# Nanobody variants against a DUF1508 protein

The target was a DUF1508 domain-containing protein from Bacteroidota.

Target sequence: MGLFIITKRTNGDYQFNLKAANGQIILTSEGYSTKNSCHRGIQSVIENSQIDSQFDRKTSTNGFYYFILKARNGEIIGVSQMYASEAGRENGIYSVKINAIQSQIADKS

Starting nanobody, numbered sequentially along the chain: EVQLVESGGGLVQPGGSLRLSCAASGFTFSHDIMHWVRQAPGKGLEWIGRIWGDWMINYAPSLKSLVTISRDNSKNTLYLQMNSLRAEDTATYYCVRENLRSSSKEDDHWGQGTTVTVSS

Predicted complex (target, then binder):
């Protein structure tokens, strides 16, 4: 079961992380100015994670692999951890798909 | 035009500390991934770490206990704090902007570098 964890940053923004069942953070959000927009961001992850074309596969400057998840309007709603291989990145995409739809929210803001 | 200007390098004794700065302009600093990378004389590039926002920070495992990456978005400045410096930390240090919205590494921007020399 996945877990969305909401925290409040020192700059006052709300930000969520998606944790997989094994405790790893598999998707990290940008900052939101309100808790309501943060919750809408979580809902957007749940919806868009079910559409493979919303995942943009990237190679970082250091040569590691990662992905971003986009909303339908093109906004970035999450950024993954780095993976040593393309296969690891694909496993990470799969992990987001299964954990997002089977998730709870822990508001620690 | 994207510009990255590193500063704060110099001569430092082993065991010392140093904070490098990278002044950024020409892009929305808070929206992109920033990296620190170094190159020791005669060696290849070594990735130190990256930061996205104030909360997503990753370090090379061998350097995690020795460095801290931070940023001040109000000053468009990226920082690298280095502690317990050793001779092997002698290198030119570069900040690098990775455009999160581009799929091409050619869109990465590199600063000119600042040189750190660790010597007694």
């Amino acid at each position: 079961m996945g877990l969305f964890i909401i925290t409040k940053r020192t700059n006052g923004d709300y930000q969520f992380n998606l944790k997989a069942a094994n405790g790893q953070i598999i998707l990290t959000s940008e900052g939101y100015s309100t808790k309501n927009s943060c919750h809408r961001g979580i809902q957007s992850v749940i919806e868009n994670s079910q559409i493979d074309s919303q995942f943009d596969r990237k190679t970082s400057t250091n040569g590691f692999y990662y992905f971003i998840l986009k909303a339908r309007n093109g906004e970035i709603i999450g950024v993954s951890q780095m993976y040593a291989s393309e296969a690891g990145r694909e496993n990470g995409i799969y992990s987001v798909k299964i954990n997002a739809i089977q998730s709870q929210i822990a508001d620690k803001s | 035009e994207v510009q990255l200007v590193e500063s704060g390098g110099g001569l430092v004794q082993p065991g010392g500390s140093l904070r490098l700065s990278c002044a950024a302009s020409g892009f929305t600093f808070s929206h992109d991934i920033m990296h620190w990378v170094r190159q020791a004389p005669g060696k290849g590039l070594e990735w130190i770490g990256r930061i996205w926002g104030d909360w997503m920070i990753n370090y090379a495992p061998s350097l995690k206990s020795l460095v801290t990456i931070s940023r001040d978005n109000s000053k468009n400045t990226l920082y690298l704090q280095m502690n317990s410096l050793r001779a092997e930390d002698t290198a030119t240090y570069y900040c690098v902007r990775e455009n999160l919205r581009s799929s091409s590494k050619e869109d990465d921007h590199w600063g000119q570098g600042t040189t750190v020399t660790v010597s007694s």

All structures and effects on binding were computed, not measured.

## Trial 1

The first mutation was K to P at position 105, in the binder's CDR3. The lysine lay against target T59 and T61 and hydrogen-bonded to the backbone of S60. Tighter binding was computed for this variant, which became the template for subsequent mutations.

The proline had no steady partner, but the pose shifted. Binder W47 moved from target N62 onto S60 and F64 and bonded through its backbone to T61, while binder I33 and H35 left target Y66 and T61, respectively. The gain may reflect this reseating more than the proline itself.

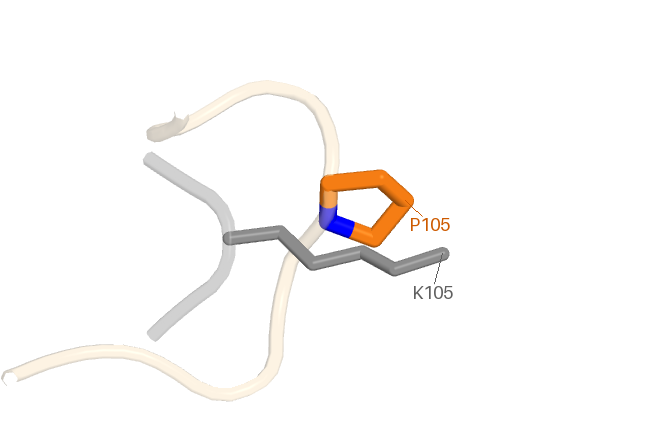
K to P at position 105, with the old binder laid onto the new pose, the old side chain gray and the new orange; target residues, elsewhere blue, are too distant to appear. Each close-up shows one of several predicted models, with close polar atoms joined by dashes; only those that persist from model to model count as bonds in the text.

## Trial 2

E to D at position 98 shortened a CDR3 acid that formed a salt bridge with target K58 and a hydrogen bond with Y66. Our model estimated that binding was essentially unchanged, and the template kept its glutamate.

Aspartate preserved both interactions, though it sat near the like charge of target D56. Either acid could apparently do the job.

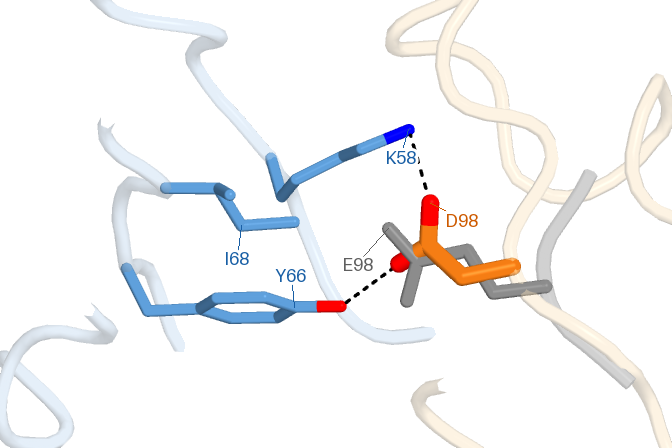
E to D at position 98, with target K58, Y66 and I68.

## Trial 3

In CDR2, M to L at position 56 replaced a methionine resting on target T28, V79 and Q81. This variant was predicted to bind better and became the template.

Leucine kept T28 and V79 but let go of Q81. Elsewhere, binder H35 gained packing against target Y66 as binder R50 lost it, and the backbone of binder N99 bonded to target K58. A branched, less flexible side chain may suit this small strand patch.

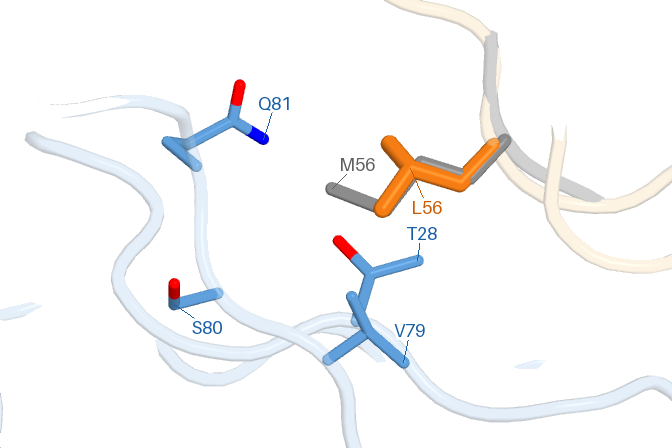
M to L at position 56, with target T28, V79, S80 and Q81.

## Trial 4

D to R at position 54 reversed a CDR2 charge. The aspartate held target R9 through a salt bridge and a backbone hydrogen bond. Against the template, the variant ranked far lower for predicted binding and was set aside.

The arginine lay against target N11 instead, and binder I33 slipped off target I68 and I76. Replacing an ion pair with two positive charges probably unsettled the wider interface.

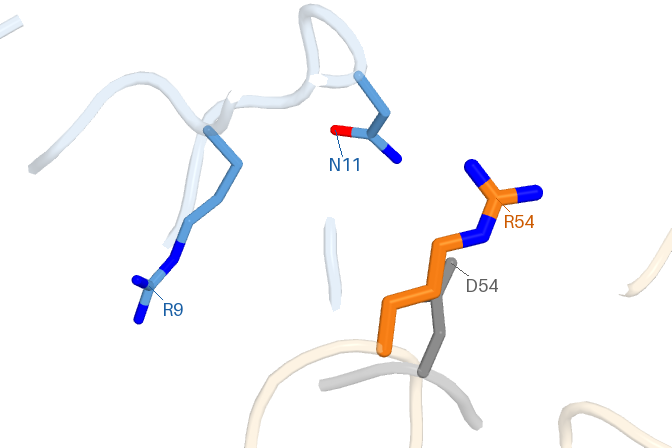
D to R at position 54, with target R9 and N11.

## Trial 5

This trial combined W to Q at position 52 with W to Q at position 55, both in CDR2. Binder W52 covered target S29, E30, I76, G78 and V79, while binder W55 lay on target R9, E30 and G31. Introducing the pair was predicted to lower binding sharply, so neither was kept.

No reliable pose emerged. Glutamine presumably could not replace the broad surface of an indole ring, although the two mutations' effects could not be separated here.

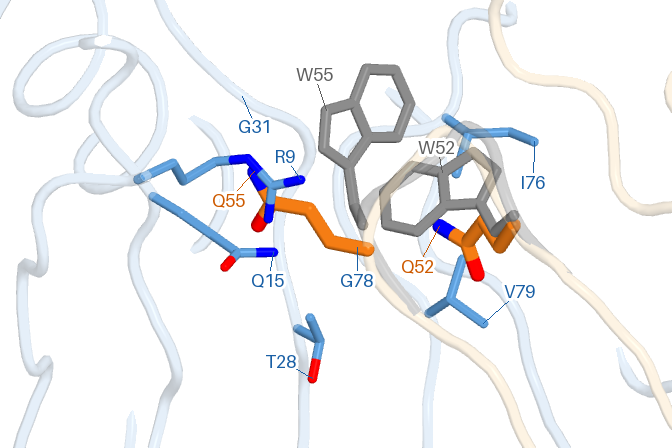
W to Q at positions 52 and 55, laid onto the template's pose, with target R9, Q15, T28, G31, I76, G78 and V79.

## Trial 6

D to Y at position 54 put a neutral aromatic ring in place of the acid paired with target R9. It left the binder's modelled hold much looser, and the template stood.

The tyrosine only grazed target N11, and both links to R9 were gone. Since neutral and positive replacements both fared badly, losing the aspartate seems a better explanation than repulsion alone, though their bulk may also have mattered.

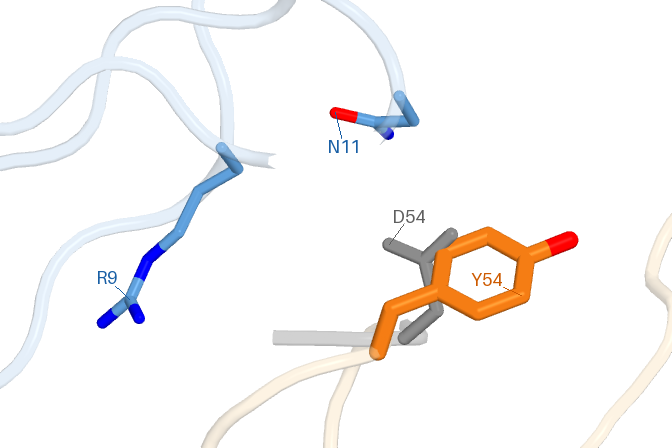
D to Y at position 54, with target R9 and N11.

## Trial 7

Two CDR3 mutations came together, L to E at position 100 and D to N at position 108. The leucine touched target I76 and bonded through its backbone to K70, while the aspartate had no steady partner. The computed result was tighter binding, and both entered the template.

Binder E100 kept the backbone bond but lost the packing, and N108 remained unengaged. Binder R50 gained contact with target Y66 and M82, and the backbone of binder W47 bonded to target N62. An acid near target K70 may be favorable, but no salt bridge appeared, and neither mutation can be credited alone.

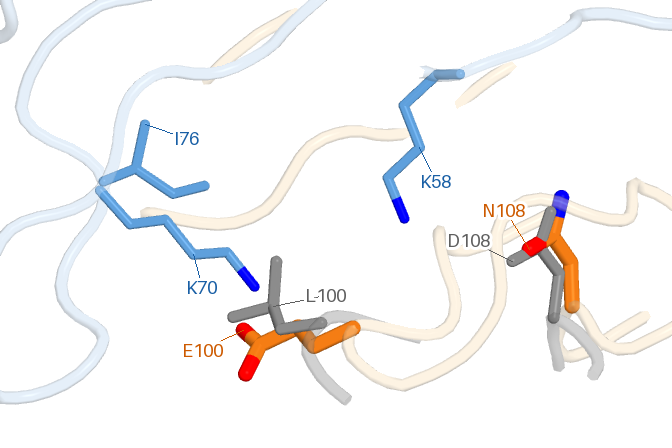
L to E at position 100 and D to N at position 108, with target K58, K70 and I76.

## Trial 8

W to R at position 55 exchanged the CDR2 tryptophan that rested on target R9, E30 and G31 and bonded through its backbone to Q15. Our model estimated that this greatly diminished binding, so the tryptophan stayed.

The variant could not be placed with confidence. Arginine might have paired with target E30, but it would also have neighbored R9, and this patch probably prefers a flat, uncharged ring.

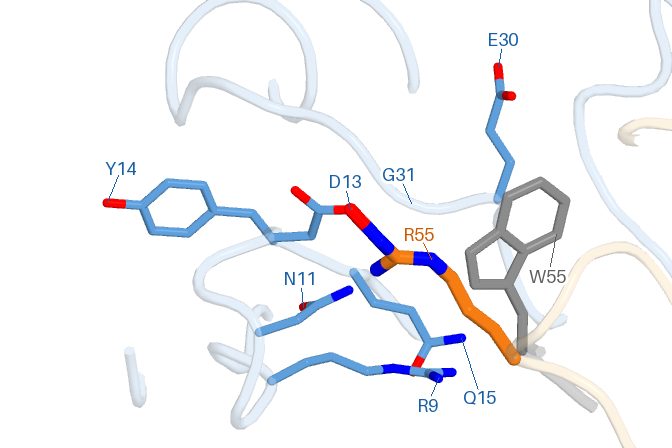
W to R at position 55, with target residues including R9, Q15, E30 and G31.

## Trial 9

S to L at position 103 enlarged a CDR3 residue that just brushed target R57, K58 and T59. The leucine variant was predicted to bind far worse and was dropped.

There was no dependable pose to inspect. A branched hydrophobic group may fit poorly beside this charged strand, but the serine's faint contacts did not explain so large a loss.

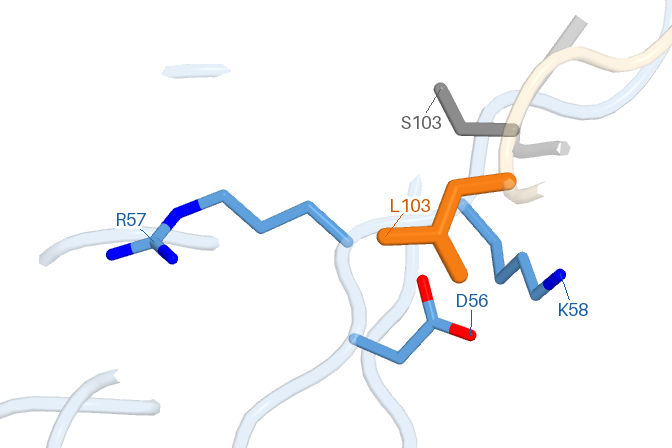
S to L at position 103, laid onto the template's pose, with target D56, R57 and K58.

## Trial 10

R to K at position 50 conserved a CDR2 charge. The arginine lay against target Y66 and M82 and hydrogen-bonded to the backbone of S80. Compared with the template, the variant ranked far lower for computed binding and was not retained.

Its placement on the target was uncertain. Positive charge alone was apparently insufficient, suggesting a need for the reach, flat face and hydrogen-bonding geometry of the guanidinium group.

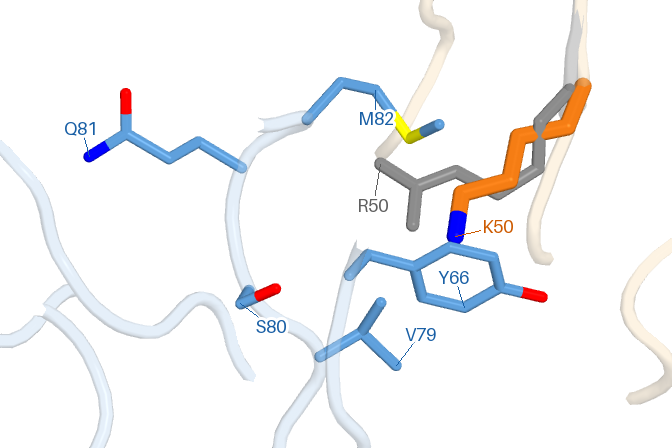
R to K at position 50, laid onto the template's pose, with target Y66, V79, S80, Q81 and M82.

## Trial 11

N to F at position 58 replaced a small polar CDR2 residue touching target M82. Introducing the ring was predicted to lower binding substantially, and the asparagine remained.

Phenylalanine reached both Q81 and M82. However, the backbone bonds from binder W47, D54 and W55 to target N62, R9 and Q15, respectively, disappeared, although W55 found the backbone of target S29. The extra bulk probably nudged the binder out of register.

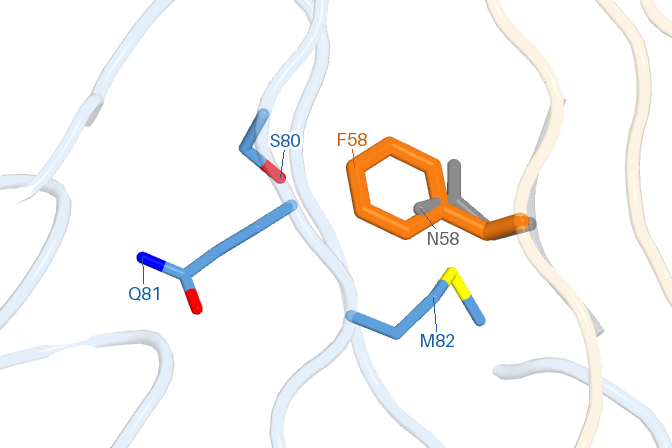
N to F at position 58, with target S80, Q81 and M82.

## Trial 12

S to Q at position 103 lengthened the CDR3 serine that skimmed target R57, K58 and T59. It left the predicted hold about as it was, so the template was unchanged.

Glutamine settled against target R57. Given the leucine result, this position seems to have room for a longer side chain if it is polar and flexible.

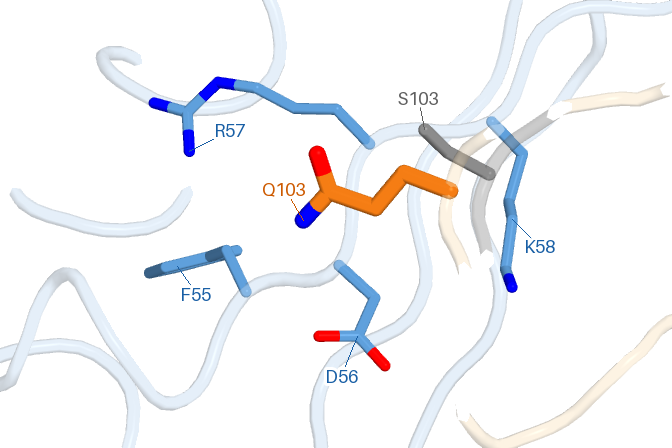
S to Q at position 103, with target F55, D56, R57 and K58.

## Trial 13

P to K at position 105 restored the starting CDR3 residue, replacing a proline that by now rested on target T61. Binding was computed to be roughly unaltered, and the proline stayed.

The lysine did not recover its original contacts. Proline's earlier advantage thus seems to have depended on context, and the intervening mutations may have been enough to maintain the shifted pose.

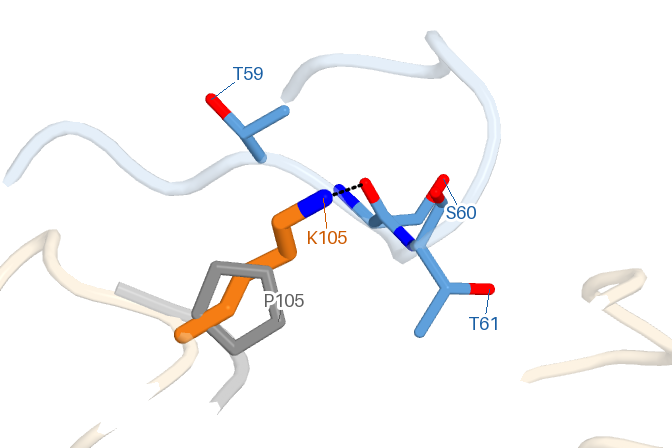
P to K at position 105, with target T59, S60 and T61.

## Trial 14

W to N at position 52, in CDR2, was paired with N to D at position 99, in CDR3. The tryptophan spanned target S29, E30, I76, G78 and V79, and the backbone of binder N99 bonded to target K58. Our model estimated that the pair severely diminished binding, and both were discarded.

No trustworthy pose was found. Loss of the large ring was the likelier cause, since aspartate can offer the same backbone bond, but this trial alone could not establish that.

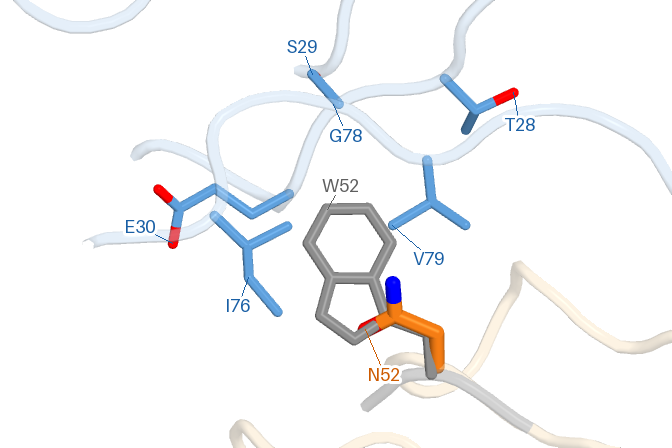
W to N at position 52, laid onto the template's pose, with target T28, S29, E30, I76, G78 and V79.

## Trial 15

R to G at position 50 removed the CDR2 side chain engaging target Y66, M82 and the S80 backbone. The glycine variant was predicted to bind much worse, so arginine was retained.

The complex could not be modelled confidently. Glycine probably left a gap in the middle of the interface and may also have loosened the binder's own backbone.

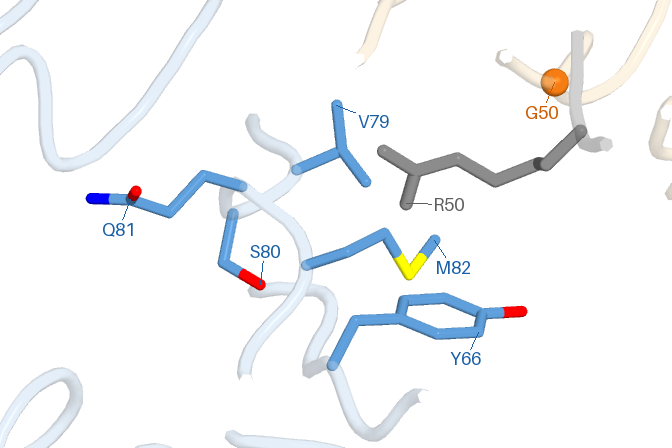
R to G at position 50, with target Y66, V79, S80, Q81 and M82.

## Trial 16

H to V at position 35, in CDR1, accompanied R to F at position 50. Both old residues touched target Y66, the histidine with a hydrogen bond, and the arginine also engaged target M82 and S80. Benchmarked against the template, the variant ranked far lower for predicted binding and was set aside.

Valine made no lasting contact, while phenylalanine lay on target Y66 and V79. Nonpolar packing apparently did not compensate for the lost hydrogen bonds, though the valine's share of the loss was not isolated.

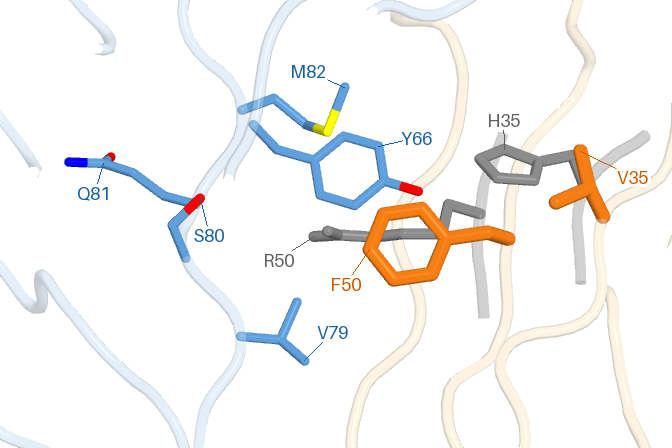
R to F at position 50 and H to V at position 35, with target Y66, V79, S80, Q81 and M82.

## Trial 17

W to N at position 52 was made alone, replacing the ring that bridged target S29 and E30 to I76, G78 and V79. It left the computed hold far looser, and the template kept its tryptophan.

Again no reliable pose emerged, probably because a small amide cannot cover this partly hydrophobic surface. This mutation was enough to account for trial 14, leaving the effect of aspartate at binder position 99 unknown.

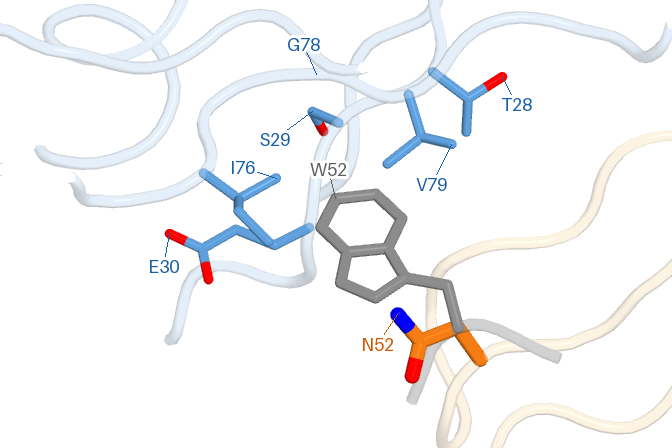
W to N at position 52, with target T28, S29, E30, I76, G78 and V79.

## The best design and what the target favors

The best design was the template from trial 7, carrying M to L at position 56, L to E at position 100, K to P at position 105 and D to N at position 108. It was predicted to bind far better than the start, with moderate confidence in its modelled interface.

Final sequence: EVQLVESGGGLVQPGGSLRLSCAASGFTFSHDIMHWVRQAPGKGLEWIGRIWGDWLINYAPSLKSLVTISRDNSKNTLYLQMNSLRAEDTATYYCVRENERSSSPEDNHWGQGTTVTVSS

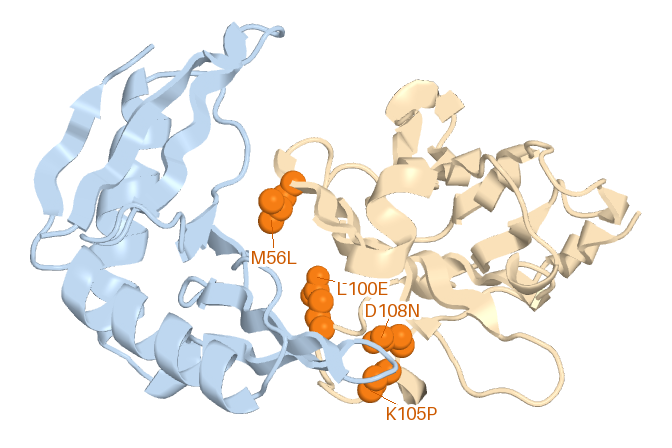
The final complex, with the target pale blue, the binder pale orange and side chains that differ from the start as orange spheres.

The predictions favored an interface carried by the binder's CDR2: tryptophans at 52 and 55 covering the target surface around E30, aspartate at 54 pairing with target R9, and arginine at 50 reaching target Y66, S80 and M82. Leucine was preferred to methionine at binder position 56, and the compact asparagine to phenylalanine at 58.

Around this core, binder H35 and an acid at 98 engaged target Y66, the CDR3 backbone bonded to target K58 and K70, and framework W47 lay on target F64 and M82. Binder position 103 accepted polar serine or glutamine, and 105 took proline or lysine once the other mutations were present.

The predictions argued against replacing either CDR2 tryptophan with a polar residue, giving up the acid at 54, exchanging R50 even for lysine, or putting hydrophobic bulk at binder positions 58 and 103.